# Editing a minibinder against a hemerythrin-like domain-containing protein

The target was a hemerythrin-like domain-containing protein from Bacteria division WOR-3.

Target sequence: MGRSSKQVQELIDHLHSEHNELQQALAGVRPRSFRAGEGPARLRRVRELLRRHISRERERLYPPLEAAARENAELADRLRLLGDDLRIVSDLAEEFVNKYTAKETAESLALGNARLIEFATDHGALLTILRIRLRREEEQLFPLYSALIRN

Starting binder: DEDRREYRKEIAEEVERYWRKKFKSKRFKQIISNYYEDPPEDHDDDPDPDDDDDDPETRKAVRERRKKQIEEDIEFFLDQVMDFLEEIIEDD

Predicted structure:
């Protein structure tokens, strides 16, 4: 039987690894990705990584936190805010991927020019929003989980 | 060099306009309000000046830290857009 502290650290380390992989995958969608016909596939991988990360948090982090929140209103409020924010970030990411995996749009990006400025702006905005969300997970969500299990 | 500076200036203005538009979006405002809101004010309760949570210097420090972080995130946004567009220029 592994110790609770070791299991917590292994999960947190894995979640940090997912954060890094997700950010790198999104940043790795470059102008040349679309010229090579790889843009949509790279965007779909970003979506896959995000969905997988959200599912892991839902399956591994949230159940014990939600159980504790039944007797702790402050914790319940914090979890609600974290969940509302995640839904919005997830929806923005899905919209971005849908927009730029559409065949006509991806073909326009492969040809270059005006759509690339629009993409660059949307892409940079999503990178920034994701950075903000993932930083909040590392600074607030993960410590809440670690503190709960230590008790 | 001057052409490159003017291009960066035009892109910075477009990024700032885009960011301001995103701040007006209800969805984006909700994300930002969760991270960048000022500390809550004590309105109808009698604040205790000795309470560390109500300390004006502590509240000022929190606001200044949040302001700095917002500025850093905006700069990150600009850097990401410029990095992407510079690759387009080099590829041309």
């Amino acid at each position: 039987m592994g110790r609770s502290s070791k299991q917590v650290q292994e999960l947190i380390d894995h979640l940090h690894s997912e954060h890094n992989e997700l950010q790198q995958a999104l940043a790795g969608v470059r102008p040349r990705s679309f010229r090579a016909g790889e843009g949509p596939a790279r965007l779909r991988r970003v979506r896959e990584l995000l969905r997988r990360h959200i599912s892991r948090e839902r399956e591994r982090l949230y159940p014990p936190l939600e159980a504790a929140a039944r007797e702790n209103a402050e914790l319940a409020d914090r979890l609600r805010l974290l969940g509302d924010d995640l839904r919005i970030v997830s929806d923005l990411a899905e919209e971005f991927v849908n927009k730029y995996t559409a065949k006509e749009t991806a073909e326009s990006l492969a040809l270059g020019n005006a759509r690339l400025i629009e993409f660059a702006t949307d892409h940079g905005a999503l990178l920034t929003i994701l950075r903000i969300r993932l930083r909040r997970e590392e600074e607030q969500l993960f410590p809440l989980y670690s503190a709960l299990i230590r008790n | 060099d001057e052409d490159r500076r003017e291009y960066r200036k035009e892109i910075a203005e477009e990024v700032e306009r885009y960011w301001r538009k995103k701040f007006k979006s209800k969805r984006f405002k909700q994300i930002i309000s969760n991270y960048y809101e000022d500390p809550p004010e004590d309105h109808d309760d009698d604040p205790d000046p000795d309470d560390d949570d109500d300390d004006p210097e502590t509240r000022k420090a929190v606001r200044e830290r949040r302001k700095k972080q917002i500025e850093e995130d905006i700069e990150f946004f600009l850097d990401q857009v410029m990095d992407f567009l510079e690759e387009i220029i080099e590829d041309d």

All structures and binding changes here are computational predictions, not experimental observations.

## 1. Glu14Arg

With Glu14Arg in the binder, predicted binding stayed about the same. Glu14, in helix 1, only grazed target Ile117 and Thr121, and arginine just brushed Ile117. Neither had a charged partner on the target, which may be why reversing the charge mattered little. The starting design remained the parent.

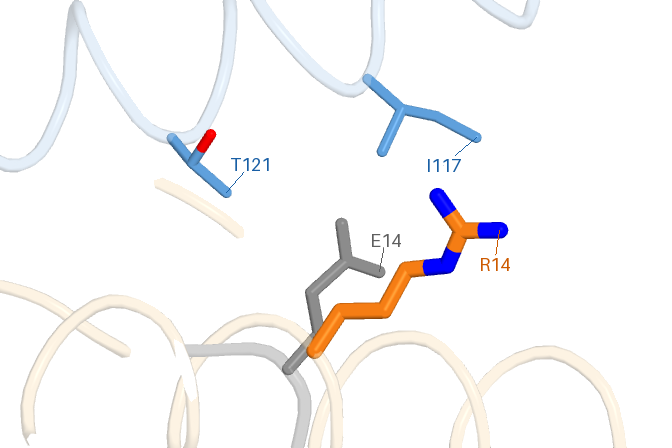
Glu14Arg near target Ile117 and Thr121, with the old side chain gray, the new one orange and target residues blue. Throughout, dashed lines are the polar contacts of just the one model drawn; a bond that most other predictions lack is treated as absent in the text.

## 2. Phe77Thr

Modelled binding after Phe77Thr was better than the parent's. In helix 3, Phe77 had lain across target Thr121, Gly124, Ala125 and Thr128. Threonine kept the Gly124 contact and hydrogen-bonded to Thr128.

The binder also shifted. Its Tyr18 reached target Ile117, giving up Ala125 and a hydrogen bond to Asp122, while its Trp19 moved from target Thr128 to Thr121 and Gly124. The gain could reflect the new hydrogen bond, the reseating, or both. This mutant became the parent.

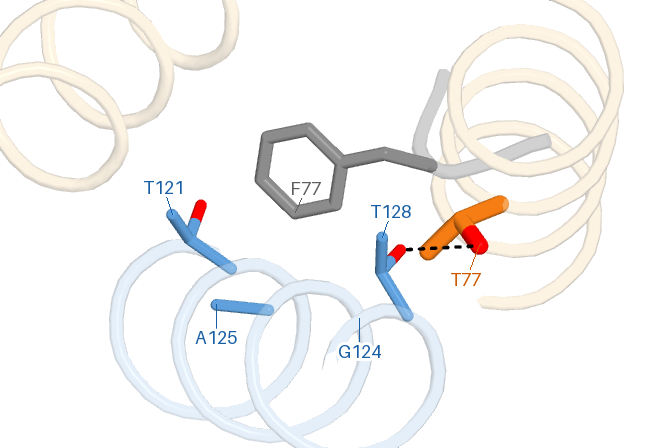
Phe77Thr with target Thr121, Gly124, Ala125 and Thr128.

## 3. His43Asp

The computed binding outlook for His43Asp was strongly negative. Neither residue at this loop position made a lasting contact with the target, so the contacts do not explain the drop. One possibility is that extra negative charge disturbed an already very acidic loop. The edit was discarded.

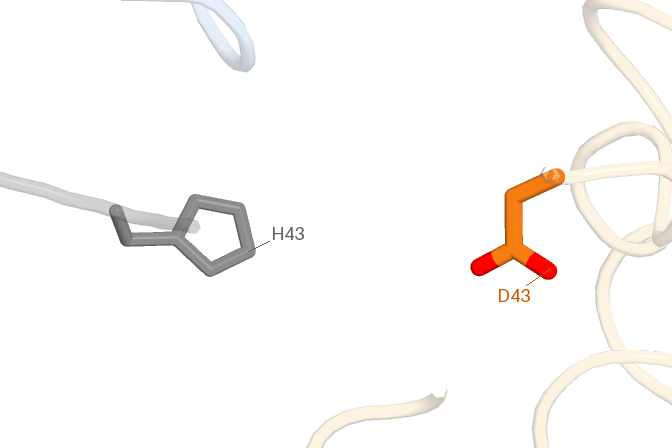
His43Asp, with the old binder overlaid on the new pose and no target residue near enough to draw.

## 4. Glu41Asp

When Glu41Asp was introduced, predicted binding weakened. In the binder's loop, Glu41 had rested against target Glu139 despite their like charges, whereas the shorter aspartate only skimmed Arg78, Glu139 and Gln140. Binder Asp38 also lost its packing against target Arg136, and binder Pro39 its backbone hydrogen bond to target Gln140, suggesting a looser loop. Glu41 stayed.

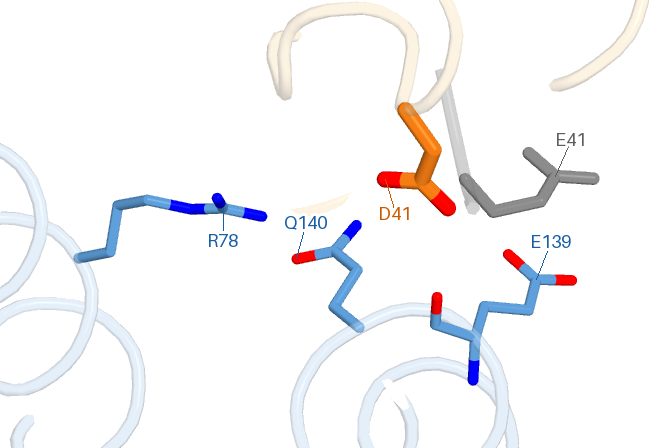
Glu41Asp with target Arg78, Glu139 and Gln140.

## 5. Thr77His

Expected binding after Thr77His was on par with the parent's. Histidine preserved the hydrogen bond to target Thr128 and leaned against Leu127 and Thr128 instead of Gly124. Since this larger residue did about as well, hydrogen bonding may matter more here than small size. The parent kept Thr77.

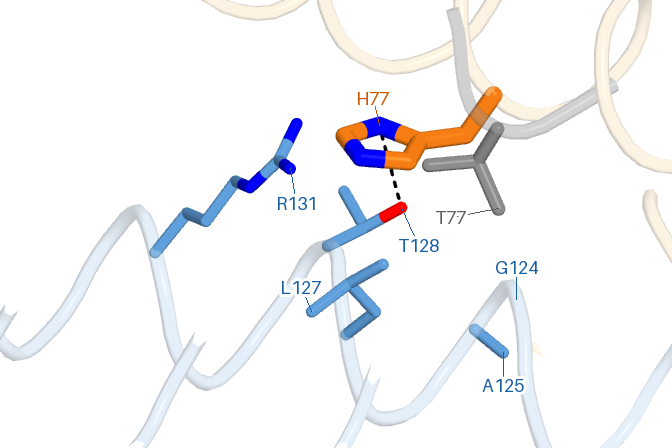
Thr77His with target Gly124, Ala125, Leu127, Thr128 and Arg131.

## 6. Asp73Glu

For Asp73Glu, the predicted effect on binding was strongly negative. Asp73, in helix 3, formed salt bridges with target Arg131 and Arg135, and glutamate retained them. Elsewhere, binder Lys22 lost its packing against target Asp122, and binder Pro39 its hydrogen bond to target Gln140. Accommodating the extra methylene may have displaced other parts of the interface. Asp73 was kept.

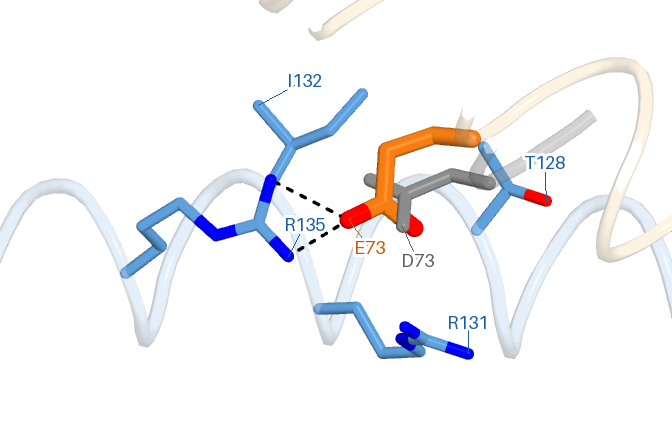
Asp73Glu with target Thr128, Arg131, Ile132 and Arg135.

## 7. Leu85Ile

With Leu85Ile introduced, modelled binding improved. In the parent, this helix 3 leucine touched only target Leu116. Isoleucine reached Leu116, Ile117 and Ala120, and nearby binder Val81 gained contact with target Thr121. Branching closer to the backbone apparently fitted the same hydrophobic volume more snugly into this patch. The mutant, now Phe77Thr + Leu85Ile, became the parent.

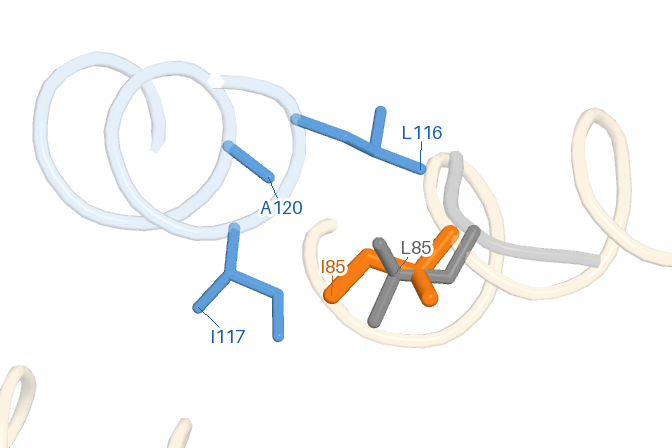
Leu85Ile with target Leu116, Ile117 and Ala120.

## 8. Phe23His

Predicted binding after Phe23His was far worse than the parent's. Phe23, in helix 1, covered target Ala125 and Thr128, but histidine found no stable contact. Binder Phe28, Ile70 and Ile85 also lost touch with target Leu92, Ile132 and Ile117, respectively. A smaller, more polar ring was probably a poor substitute on this surface, and the edit was dropped.

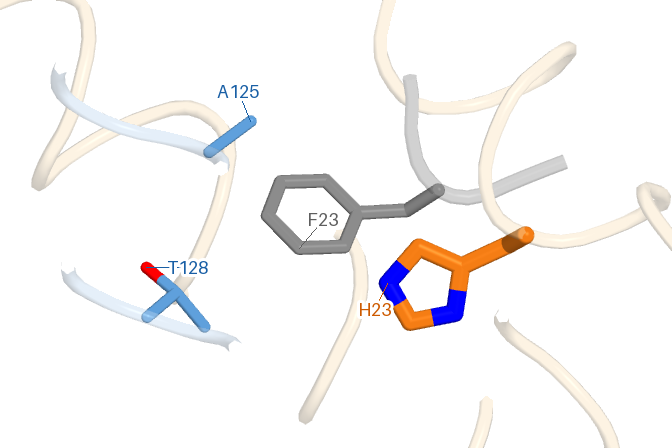
Phe23His with target Ala125 and Thr128.

## 9. Asn34Glu

The binding forecast for Asn34Glu was strongly negative. Asn34, in helix 2, sat against target Asp85 and hydrogen-bonded to it. Glutamate replaced that donor with a negative charge beside the aspartate. It did gain a salt bridge to target Arg136, but this apparently could not offset the repulsion and the lost bond. The parent was unchanged.

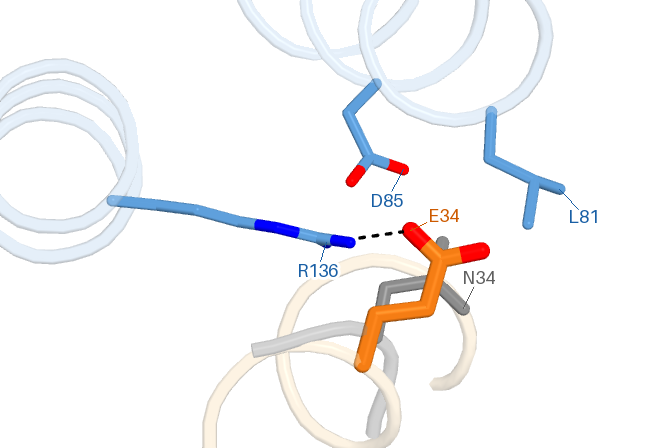
Asn34Glu with target Leu81, Asp85 and Arg136.

## 10. Val15Phe

When Val15Phe was introduced, computed binding weakened. Val15, in helix 1, lay at the fringe of target Ile117 and Thr121. Phenylalanine made firmer contact with Thr121, but binder Phe23 came away from target Ala125 and Thr128, and binder Ile70 from target Ile132. The added bulk seemingly cost more than it contributed, so Val15 stayed.

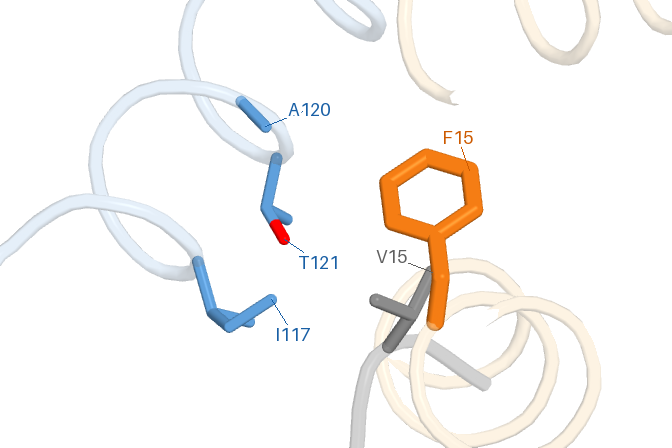
Val15Phe with target Ile117, Ala120 and Thr121.

## 11. Phe76Leu

Modelled binding after Phe76Leu was worse than the parent's. Both side chains reached from helix 3 to target Arg131, but with leucine, binder Asp73 lost its salt bridge to that arginine. The flat ring may help hold the arginine in position for pairing. Phe76 was retained.

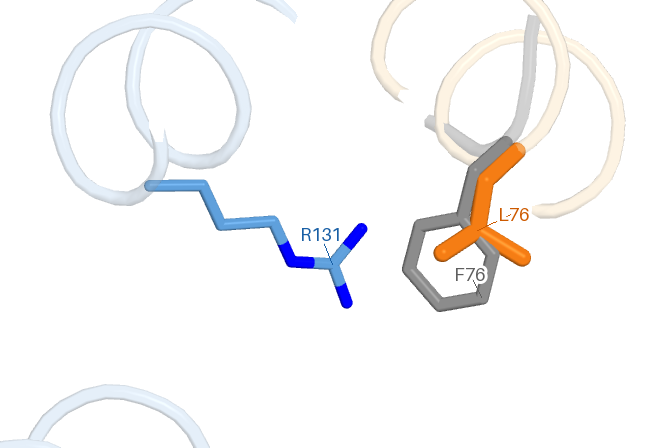
Phe76Leu with target Arg131.

## 12. Asn34Leu

For Asn34Leu, the computed binding outlook was strongly negative. Leucine still touched target Asp85 but could not hydrogen-bond to it, and binder Ile31 lost its contact with the same aspartate. With both an acidic and a nonpolar replacement faring badly, the missing hydrogen bond is a likelier common cause than charge repulsion. Asn34 stayed.

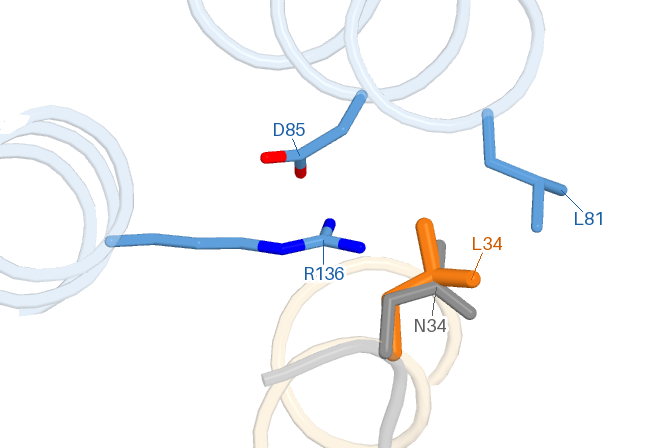
Asn34Leu with target Leu81, Asp85 and Arg136.

## 13. Val81Met

With Val81Met in place, predicted binding weakened. Val81, in helix 3, nestled against target Ala120 and Thr121, and methionine extended that footprint to Gly124. However, binder Phe23 lost target Ala125 and binder Ile85 lost target Ile117. The longer chain may have acted as a wedge between closely fitted helices. It was not carried forward.

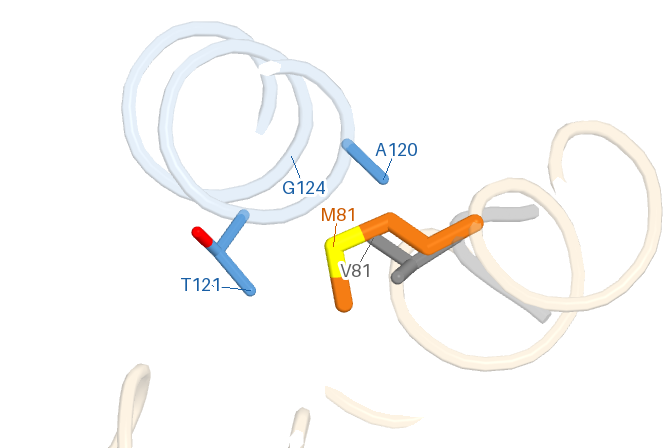
Val81Met with target Ala120, Thr121 and Gly124.

## 14. Tyr35Glu

Expected binding after Tyr35Glu was far worse than the parent's. From helix 2, Tyr35 lay against target Ile132, Arg135, Arg136 and Glu139, and hydrogen-bonded to Glu139. Glutamate held none of these contacts. Despite the nearby arginines, a carboxylate apparently could not replace the ring's broad surface and its hydroxyl. The parent kept Tyr35.

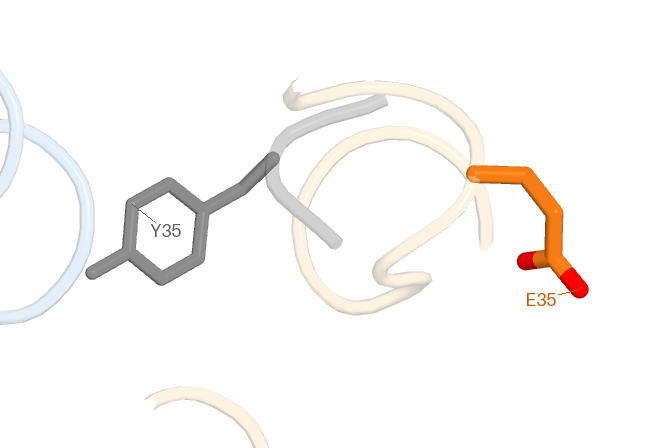
Tyr35Glu, with the old binder overlaid on the new pose and no target residue near enough to draw.

## 15. Ile85Val

The predicted effect of Ile85Val on binding was strongly negative. Valine kept target Leu116 but no longer reached Ile117 or Ala120, and the binder's loop lost contacts with target Arg136 and Gln140. Valine shares isoleucine's branching and leucine shares its size, so this patch seems to need both features together. Ile85 was kept.

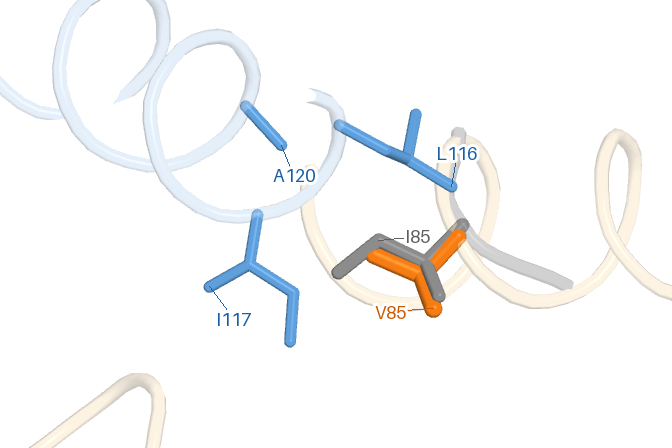
Ile85Val with target Leu116, Ile117 and Ala120.

## 16. Ile74His

When Ile74His was introduced, modelled binding weakened sharply. Ile74, in helix 3, only brushed target Thr128, and histidine made no persistent contact. Contacts changed elsewhere too: binder Glu14 and Tyr18 left target Ile117, and binder Trp19 left target Gly124, although others formed. Isoleucine may support the packing of the binder's own helices. The edit was discarded.

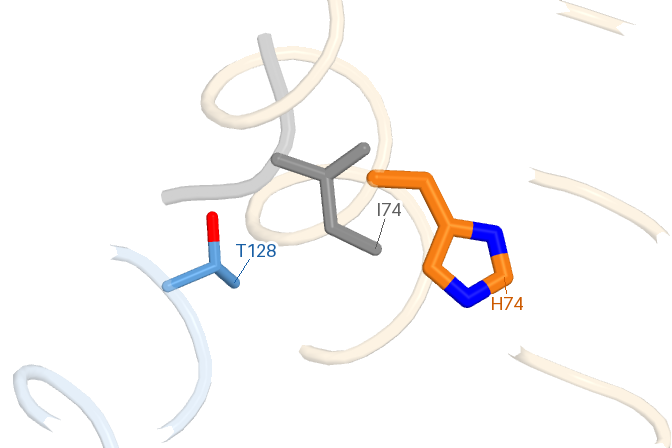
Ile74His with target Thr128.

## 17. Arg27Gln

Computed binding after Arg27Gln was worse than the parent's. In helix 2, glutamine preserved arginine's contacts with target Ile88 and Leu92 but lost the salt bridge to Glu95. That points to the charge pair as the likely difference, and Arg27 stayed.

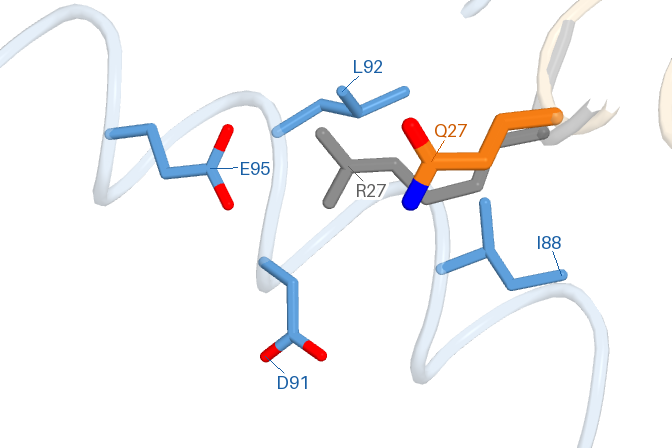
Arg27Gln with target Ile88, Asp91, Leu92 and Glu95.

## The best design and what the target wants

The best design was Phe77Thr + Leu85Ile, predicted to bind far better than the starting binder.

Final sequence: DEDRREYRKEIAEEVERYWRKKFKSKRFKQIISNYYEDPPEDHDDDPDPDDDDDDPETRKAVRERRKKQIEEDIEFTLDQVMDFIEEIIEDD

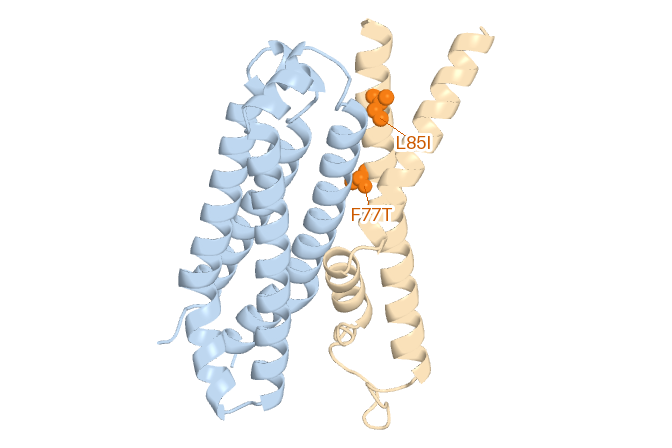
The final complex, with the target pale blue, the binder pale orange and the Phe77Thr + Leu85Ile side chains as orange spheres.

Along the target helix from Leu116 to Thr128, the predictions favor closely fitted nonpolar side chains on the binder: isoleucine at 85, compact valine at 81 and phenylalanine at 23. At binder position 77 they favor a hydrogen-bonding partner for target Thr128, either threonine or histidine.

Around that patch, they favor specific partners for the target's charges. Binder Asp73 pairs with target Arg131 and Arg135, with the binder's aromatic Phe76 alongside. Binder Arg27 offers a positive charge to target Glu95, binder Asn34 a hydrogen bond to target Asp85, and binder Tyr35 a ring and hydroxyl to the area around target Glu139.

In the binder, the predictions argue against extra bulk at 15 or 81, histidine in place of the hydrophobic residues at 23 or 74, and aspartate at loop positions 41 or 43. Even conservative edits deserve care, since a difference of one carbon at 41, 73 or 85 was enough to weaken predicted binding.